Antibody mutations against an EthD domain-containing protein

Target, an EthD domain-containing protein from Dothideomycetes (residues unprefixed): MPVIYTVLYPKGSVFDADYYANKHMPMALDLLPESLLGYKVYSFPDDAPFAIQCDTEFVSDEAFAGWKDGEVGKKLLEDLKKFSTEAPVIMRRTQLASST

Starting antibody (heavy chain H: and light chain L:, each numbered sequentially): VH: EVKLHQSGAELVNPGASVKISCKAPGYNFDFAYMEWVKQRPGHGLEWIGEILPYNGDANYNEKFKDKATFTADTSSNTAYMQLSSLTSDDSAVYYCAKNWLFYWGQGTTVTVSS VL: DIELTQSPSSMYASLGERVTITCKASQDIGKILNWFQQKPGKSPKTLIYHASTLIDGVPSRFSGSGSGQDYSLIISSLEFEDMGIYYCLQFGDTPYTFGGGTKLELK

The two are predicted to dock like this:
């Protein structure tokens, strides 16, 4: 059953939102075709405590956990050098309710 | 404004080991590398290596792979570097730094007695 | 290893002068280069991120430029608090490496 991991980048010294949305996340999707099903990227107002939220959908928790051990996971982590001075906060998300 | 706090100065005997701590305040310790750097006159700044606290993966500069060992404790937001088999060449100021050398600790002076 | 050749190794300059420090990499490093300042007895302070991005709180008289192998740090009008040692750092490929430093002293 697919799972959602929410990625938050704190407001910090540098974040290149255009690179993240148009280069980093498309690269992640291309490099993880069997584990990453999709993503949604959101920005926040300048006075918010976070710069970016990305909701990532993985096929399983094991698929998410496994990316650290491969060259793909290392490449994605290294790419942070190009757009962010801040470390992400990553949280597994469980939907508790919906009005639809 | 991540502030890194390192353990205090060490005076140690040749052949001994020393363990330097680096505490990162805040929420995001896990998903950014902690870097370690050596500084001494005549040798400039040298990157020793890095550890990702989330999973313990470490990358060592080949020059230091038999000298330094990294660990991290995500429950206390603290990273450690152990230096072994100390010689006078190991006398230096050692820095921790986070997020690929963007945020720096205050430094820890290690003096290996002769 | 990627070698960073920093020039000059030291210099004297007067208040109000324009100062230029260069950093040449042994290979293309794709702007994955920072500049930082270190004052005596203090830890490094990052000034410029990714070759040209000025860090919040750093005076606007500092700027960075360059691409490929050739990078520069510029102080448009030197002030007393700018004395110290300046380093470039590449963090694109391991081992990460530093320039030899530029000691900036008051004339």
């Amino acid at each position: 059953m697919p799972v959602i991991y929410t990625v938050l980048y704190p407001k910090g010294s540098v974040f290149d939102a255009d690179y993240y949305a148009n280069k980093h996340m498309p690269m992640a999707l291309d490099l993880l075709p069997e584990s990453l099903l999709g993503y949604k990227v959101y920005s926040f107002p300048d006075d918010a405590p976070f710069a970016i939220q990305c909701d990532t959908e993985f096929v399983s928790d094991e698929a998410f956990a496994g990316w650290k051990d491969g060259e793909v996971g290392k490449k994605l982590l290294e790419d942070l050098k190009k757009f962010s001075t801040e470390a992400p906060v990553i949280m597994r998300r469980t939907q508790l309710a919906s009005s639809t | 404004e991540v502030k890194l706090h390192q353990s205090g100065a060490e005076l140690v005997n040749p052949g001994a080991s020393v363990k330097i701590s680096c505490k990162a305040p805040g929420y995001n310790f896990d998903f950014a590398y902690m870097e370690w750097v050596k500084q001494r006159p005549g040798h400039g700044l040298e990157w020793i290596g890095e550890i990702l606290p989330y999973n313990g993966d470490a990358n060592y500069n080949e020059k230091f792979k038999d000298k330094a060992t990294f660990t991290a404790d995500t429950s206390s937001n603290t990273a450690y570097m152990q230096l072994s088999s100390l010689t006078s060449d190991d006398s230096a100021v050692y820095y921790c730094a986070k997020n690929w050398l963007f945020y720096w600790g205050q430094g820890t002076t290690v003096t290996v007695s002769s | 290893d990627i070698e960073l050749t920093q020039s000059p190794s030291s210099m004297y300059a007067s208040l109000g002068e324009r100062v230029t420090i260069t950093c040449k990499a042994s290979q293309d490093i794709g702007k994955i280069l920072n500049w930082f300042q270190q004052k005596p007895g203090k830890s490094p302070k990052t000034l410029i991120y990714h070759a040209s991005t000025l860090i919040d709180g750093v005076p606007s008289r500092f700027s960075g430029s360059g691409s490929g192998q050739d990078y520069s740090l510029i102080i448009s009008s030197l002030e007393f608090e700018d004395m110290g040692i300046y380093y470039c750092l590449q963090f694109g490929d391991t081992p990460y490496t530093f320039g030899g430093g530029t000691k900036l002293e008051l004339k």

All structures here are predictions, and every effect on binding is computed from them rather than measured.

1. Problem: Framework residue L:Tyr49 packs against target Val14 and Thr85 and hydrogen-bonds to the Lys81 backbone. What happens on mutating L:Tyr49 to Gln? Solution: Predicted binding is essentially unchanged, and the template stays. Gln keeps only the Val14 contact, but L:His50 picks up the Lys81 backbone bond and touches Lys82, which may compensate.

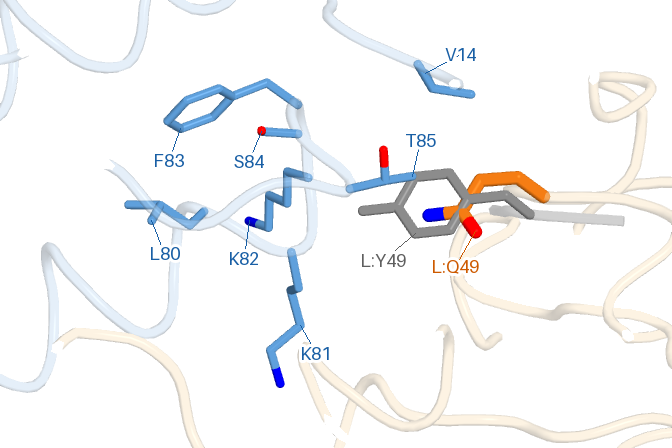
L:Tyr49 to Gln near Val14, Lys81 and Thr85, with the old side chain gray, the new one orange and target residues blue. Each close-up shows one of several predicted models, with close polar atoms joined by dashes; the description keeps to bonds found in a majority of the models.

2. Problem: In CDR-H1, H:Asn28 rests on target Ala87 and hydrogen-bonds to its backbone. How does H:Asn28 to Thr fare? Solution: It is predicted to improve binding and becomes the template. Thr gives up the hydrogen bond but touches both Pro10 and Ala87. Its methyl group probably suits these nonpolar neighbors.

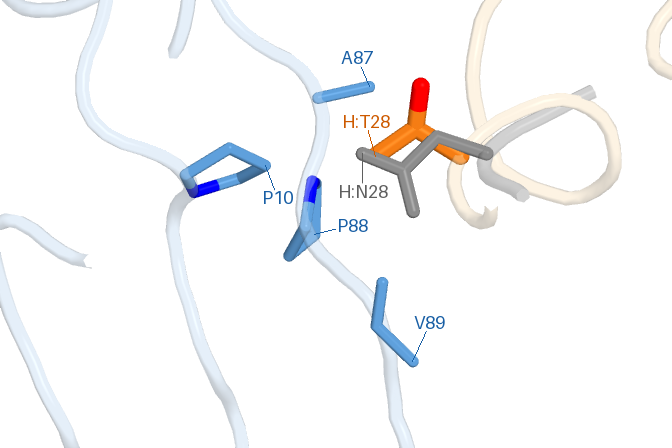
H:Asn28 to Thr beside target Pro10 and Ala87.

3. Problem: L:Ile55, in CDR-L2, lies against target loop residue Ser13. What does L:Ile55 to Glu do? Solution: The predicted effect is negative, so Ile stays. Glu hydrogen-bonds to Ser13, but that may not repay the lost packing and the cost of drawing a charge out of water.

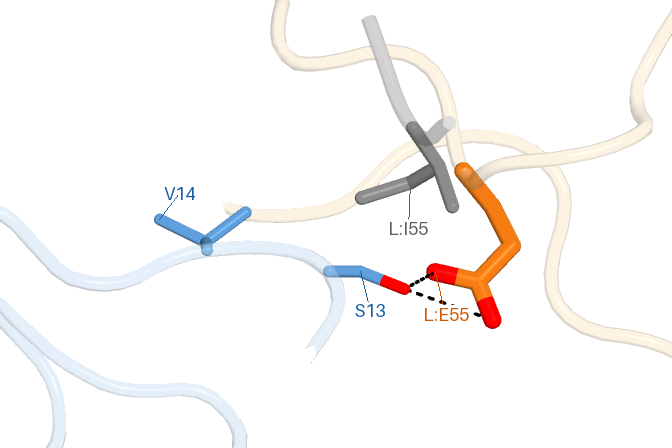
L:Ile55 to Glu beside target Ser13 and Val14.

4. Problem: H:Tyr33, in CDR-H1, contacts Leu77 on a target helix. What follows from H:Tyr33 to His? Solution: This mutation is predicted to strengthen binding and joins the template. His still touches Leu77, although H:Trp100 no longer does. H:Asn99 gains packing on Thr85 and Glu86, and L:His50 bonds to the Lys81 backbone. The smaller ring may let its neighbors settle better.

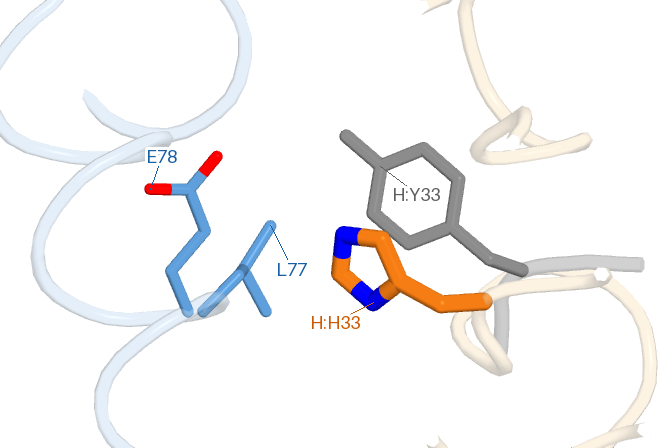
H:Tyr33 to His beside target Leu77 and Glu78.

5. Problem: In CDR-H2, H:Tyr54 both packs against target Lys68 and hydrogen-bonds to it. How does H:Tyr54 to Trp compare? Solution: It is predicted to impair binding greatly and is dropped. Trp reaches Trp67, Lys68 and Leu77 but lacks the hydrogen bond, while H:Tyr27 loses Pro10 and Phe50. The larger ring may dislodge neighboring contacts.

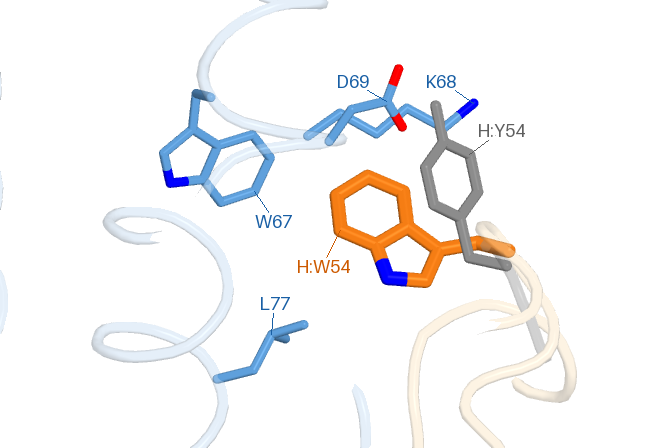
H:Tyr54 to Trp among target Trp67, Lys68 and Leu77.

6. Problem: L:Ile55 still rests on target Ser13 now that the template carries H:His33. What does L:Ile55 to Glu do in this setting? Solution: The predicted effect is strongly negative, and Ile is retained. The variant cannot be placed reliably on the target, so no contacts are available to explain the result.

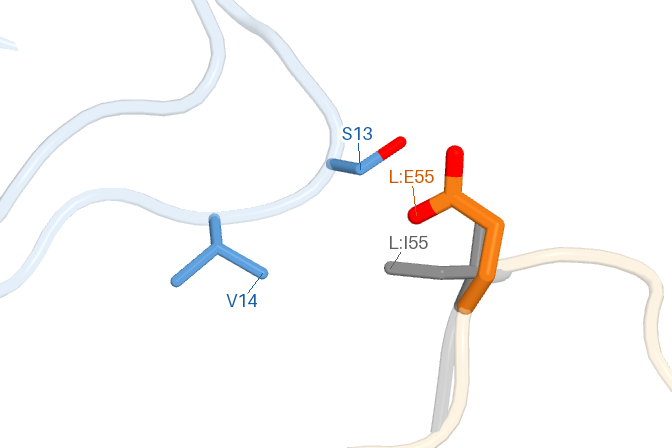
L:Ile55 to Glu near target Ser13 and Val14, with the variant overlaid on the template's pose.

7. Problem: L:Ile32, in CDR-L1, has no consistent contact with the target. What comes of L:Ile32 to Leu? Solution: The variant is predicted to weaken binding and is set aside. Leu reaches Lys81, but L:His50 loses its bond to that residue's backbone and H:His33 leaves Leu77. The new contact seems to cost more useful ones.

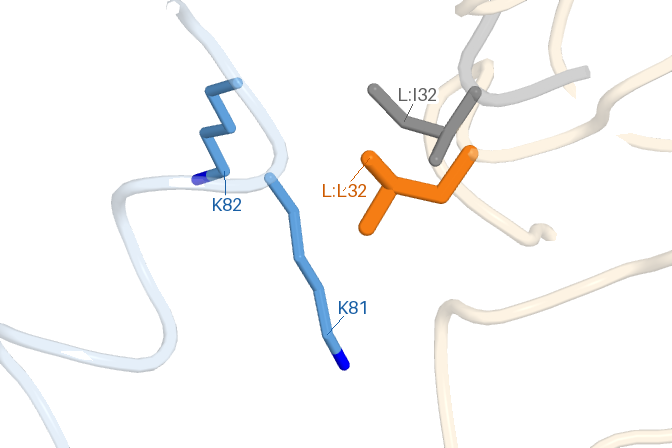
L:Ile32 to Leu near target Lys81 and Lys82.

8. Problem: H:Phe102, in CDR-H3, covers target Ser13 and Thr85, and L:Ile55 also touches Ser13. What if H:Phe102 to Leu is combined with L:Ile55 to Glu? Solution: Together they are predicted to impair binding severely, and neither is kept. Leu retains only Thr85, and Glu merely grazes Ser13. Uncovering Ser13 may matter, but the Glu mutation is already very unfavorable alone, so the role of Leu is unknown.

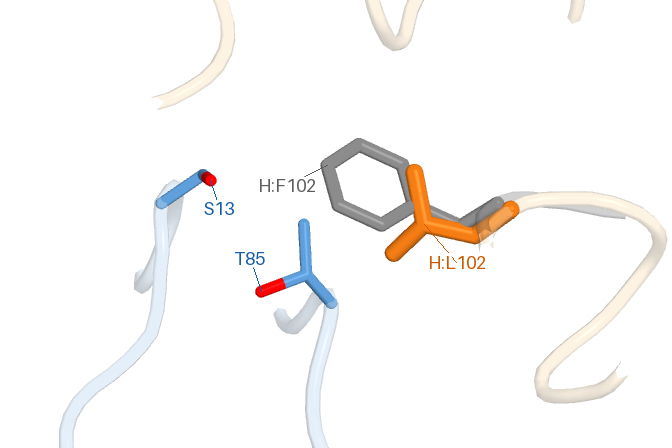
H:Phe102 to Leu beside target Ser13 and Thr85.

9. Problem: L:Phe91, in CDR-L3, packs against target Lys81 and hydrogen-bonds to it through its own backbone. What is the effect of L:Phe91 to Leu? Solution: The predicted effect is neutral, leaving the template as it is. The packing goes, but the backbone bond survives and H:Leu52 gains contact with Leu77. The ring appears not to be essential.

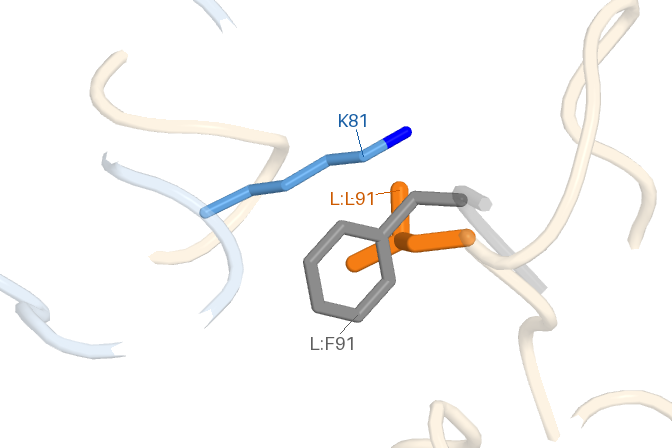
L:Phe91 to Leu beside target Lys81.

10. Problem: With the same packing and backbone bond to target Lys81 in play, how does L:Phe91 to Met fare? Solution: Met is predicted to weaken binding sharply, so Phe remains. Like Leu, it keeps the bond and loses the packing, and H:Tyr27 also leaves Pro10. These contacts do not readily explain so large a difference from Leu.

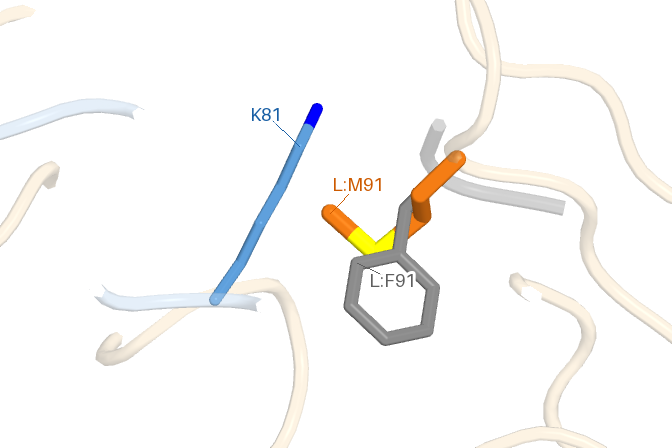
L:Phe91 to Met beside target Lys81.

11. Problem: H:Ala32, in CDR-H1, only brushes target Ala87. What does H:Ala32 to Val bring? Solution: The predicted effect is large and negative, and Ala stays. Val does pack against Ala87, but H:Tyr54 loses its hydrogen bond to Lys68, and H:Trp100 trades Glu78 for Leu77. A branched side chain may push the surrounding loops out of position.

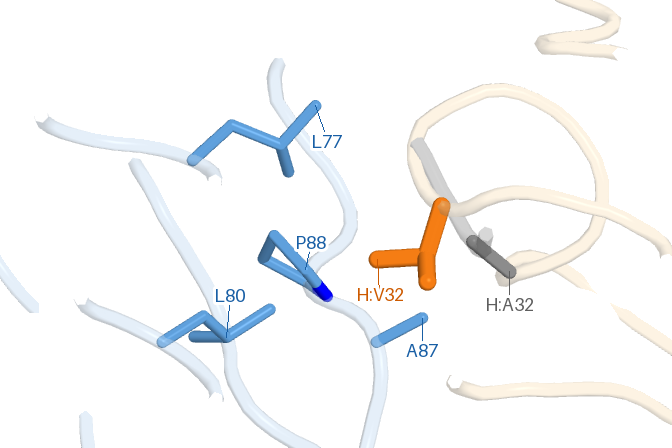
H:Ala32 to Val near target Leu80, Ala87 and Pro88.

12. Problem: H:Tyr54 holds target Lys68 through packing and a hydrogen bond. What happens with H:Tyr54 to Lys? Solution: This is predicted to impair binding markedly and is discarded. The new Lys hardly meets Lys68, perhaps through charge repulsion, and L:His50 loses Lys81 and Lys82. Both replacements tried here forfeit the bond to Lys68, suggesting that Tyr fits particularly well.

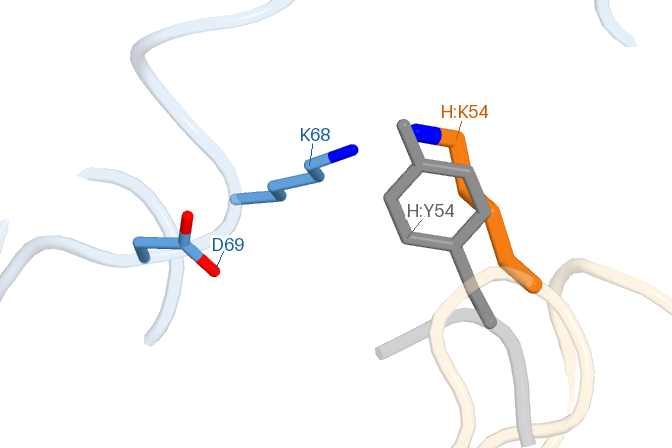
H:Tyr54 to Lys near target Lys68 and Asp69.

13. Problem: H:Phe31, in CDR-H1, sits among target Lys68, Leu77, Pro88 and Ile90. What results from H:Phe31 to Asp? Solution: Asp is predicted to weaken binding considerably, and the template keeps Phe. A salt bridge forms with Lys68, but the ring's packing disappears, along with the H:Tyr54 bond to Lys68. An ion pair is probably a poor exchange for filling this largely hydrophobic patch.

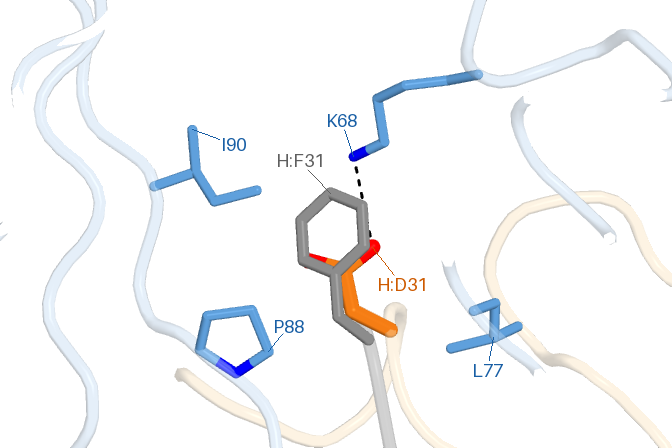
H:Phe31 to Asp among target Lys68, Leu77, Pro88 and Ile90.

14. Problem: L:His50, in CDR-L2, hydrogen-bonds to the backbone of target Lys81 and leans on Lys82. How does L:His50 to Gly perform? Solution: The predicted effect is heavily negative, so His is kept. Gly makes no lasting contact, and H:Trp100 loses Glu78. Removing the side chain likely loosens the hold on this helix, and may make the antibody loop more flexible.

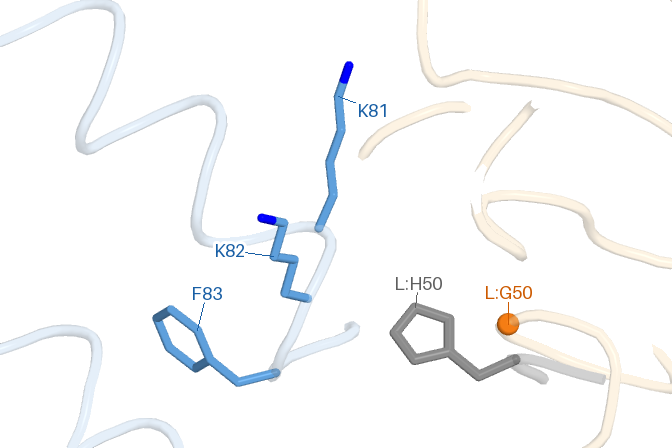
L:His50 to Gly near target Lys81, Lys82 and Phe83.

15. Problem: H:Asp57, in CDR-H2, forms a salt bridge with target Lys74, while L:Gly92, in CDR-L3, scarcely reaches Lys81. What of H:Asp57 to Leu together with L:Gly92 to Asp? Solution: The pair is predicted to improve binding, and both enter the template. Leu has no stable target contact, while the backbone of L:Asp92 hydrogen-bonds to Lys81. That bond, and a negative charge near the lysine, may outweigh the lost salt bridge, but neither mutation is tested alone.

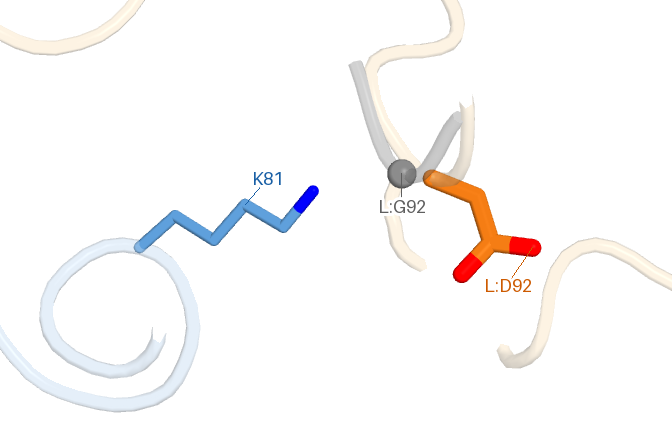
L:Gly92 to Asp beside target Lys81.

16. Problem: L:Tyr96, in CDR-L3, makes only glancing contact with target Lys81. What does L:Tyr96 to Trp change? Solution: It is predicted to impair binding and is not adopted. Trp touches Lys81 just as lightly, so the target contacts leave this result unexplained.

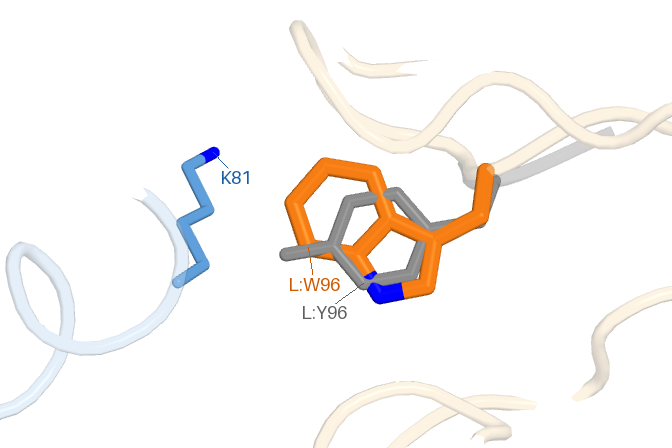
L:Tyr96 to Trp near target Lys81.

17. Problem: H:Tyr103, in CDR-H3, packs against target Glu86 and hydrogen-bonds to it. What follows from H:Tyr103 to Glu? Solution: The predicted effect is strongly negative, and Tyr stays. The mutation puts two carboxylates close together, and both H:Phe102 and L:Ile55 lose Ser13. Repulsion probably replaces a favorable pairing and disturbs the adjacent packing.

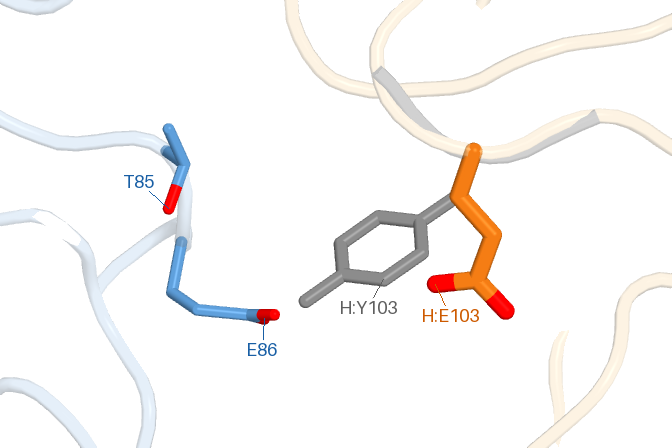
H:Tyr103 to Glu beside target Thr85 and Glu86.

18. Problem: H:His33 now touches target Leu77 and Glu78, and L:Phe91 has its packing and backbone bond with Lys81. How does H:His33 to Tyr fare alongside L:Phe91 to Tyr? Solution: The combination is predicted to weaken binding, so the template stands. H:Tyr33 touches only Glu78, L:Tyr91 keeps both interactions, and L:Asp92 loses its bond to Lys81. This agrees with the earlier preference for H:His33, though the two effects cannot be separated.

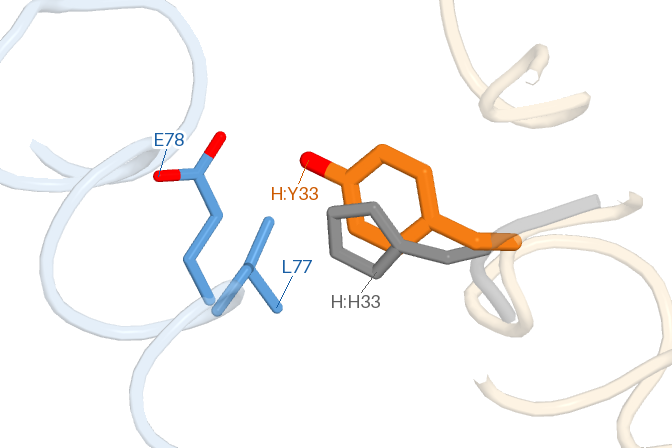
H:His33 to Tyr beside target Leu77 and Glu78.

The best design is variant 15, which carries H:Asn28 to Thr, H:Tyr33 to His, H:Asp57 to Leu and L:Gly92 to Asp. Its interface is confidently modelled, and it is predicted to bind far more strongly than the starting antibody.

Final sequence: VH: EVKLHQSGAELVNPGASVKISCKAPGYTFDFAHMEWVKQRPGHGLEWIGEILPYNGLANYNEKFKDKATFTADTSSNTAYMQLSSLTSDDSAVYYCAKNWLFYWGQGTTVTVSS VL: DIELTQSPSSMYASLGERVTITCKASQDIGKILNWFQQKPGKSPKTLIYHASTLIDGVPSRFSGSGSGQDYSLIISSLEFEDMGIYYCLQFDDTPYTFGGGTKLELK

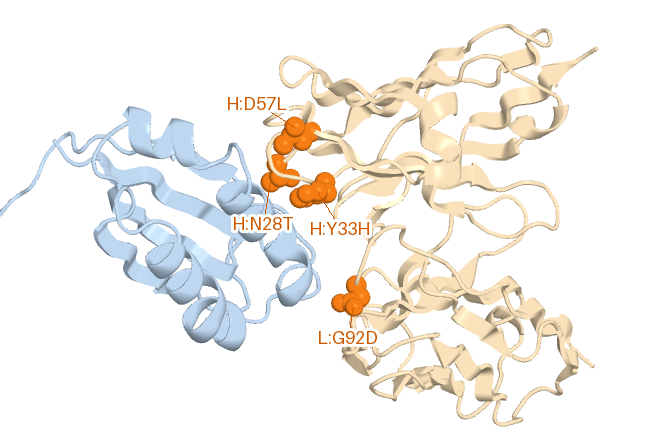
The final complex, with the target pale blue, the antibody pale orange and the mutated side chains as orange spheres.

What does this target want? The predictions favor an aromatic H:Phe31 on the patch formed by Leu77, Pro88 and Ile90, with compact H:Thr28 against Pro10 and Ala87. Along the target helix, they favor H:His33 near Leu77 and Glu78, and hydrogen bonds to Lys81 from L:His50 and the backbones of L:Phe91 and L:Asp92. H:Trp100 also packs here but is never varied. Target Lys68 and Glu86 are each best served by a tyrosine, H:Tyr54 and H:Tyr103, and Ser13 by nonpolar cover such as L:Ile55.

The predictions disfavor charged replacements at H:Phe31, H:Tyr54, H:Tyr103 and L:Ile55, extra bulk at H:Ala32, H:Tyr54 and L:Tyr96, and removal of the L:His50 side chain. They also argue against Leu at L:Ile32 and Met at L:Phe91, and against any new contact gained at the expense of those around it.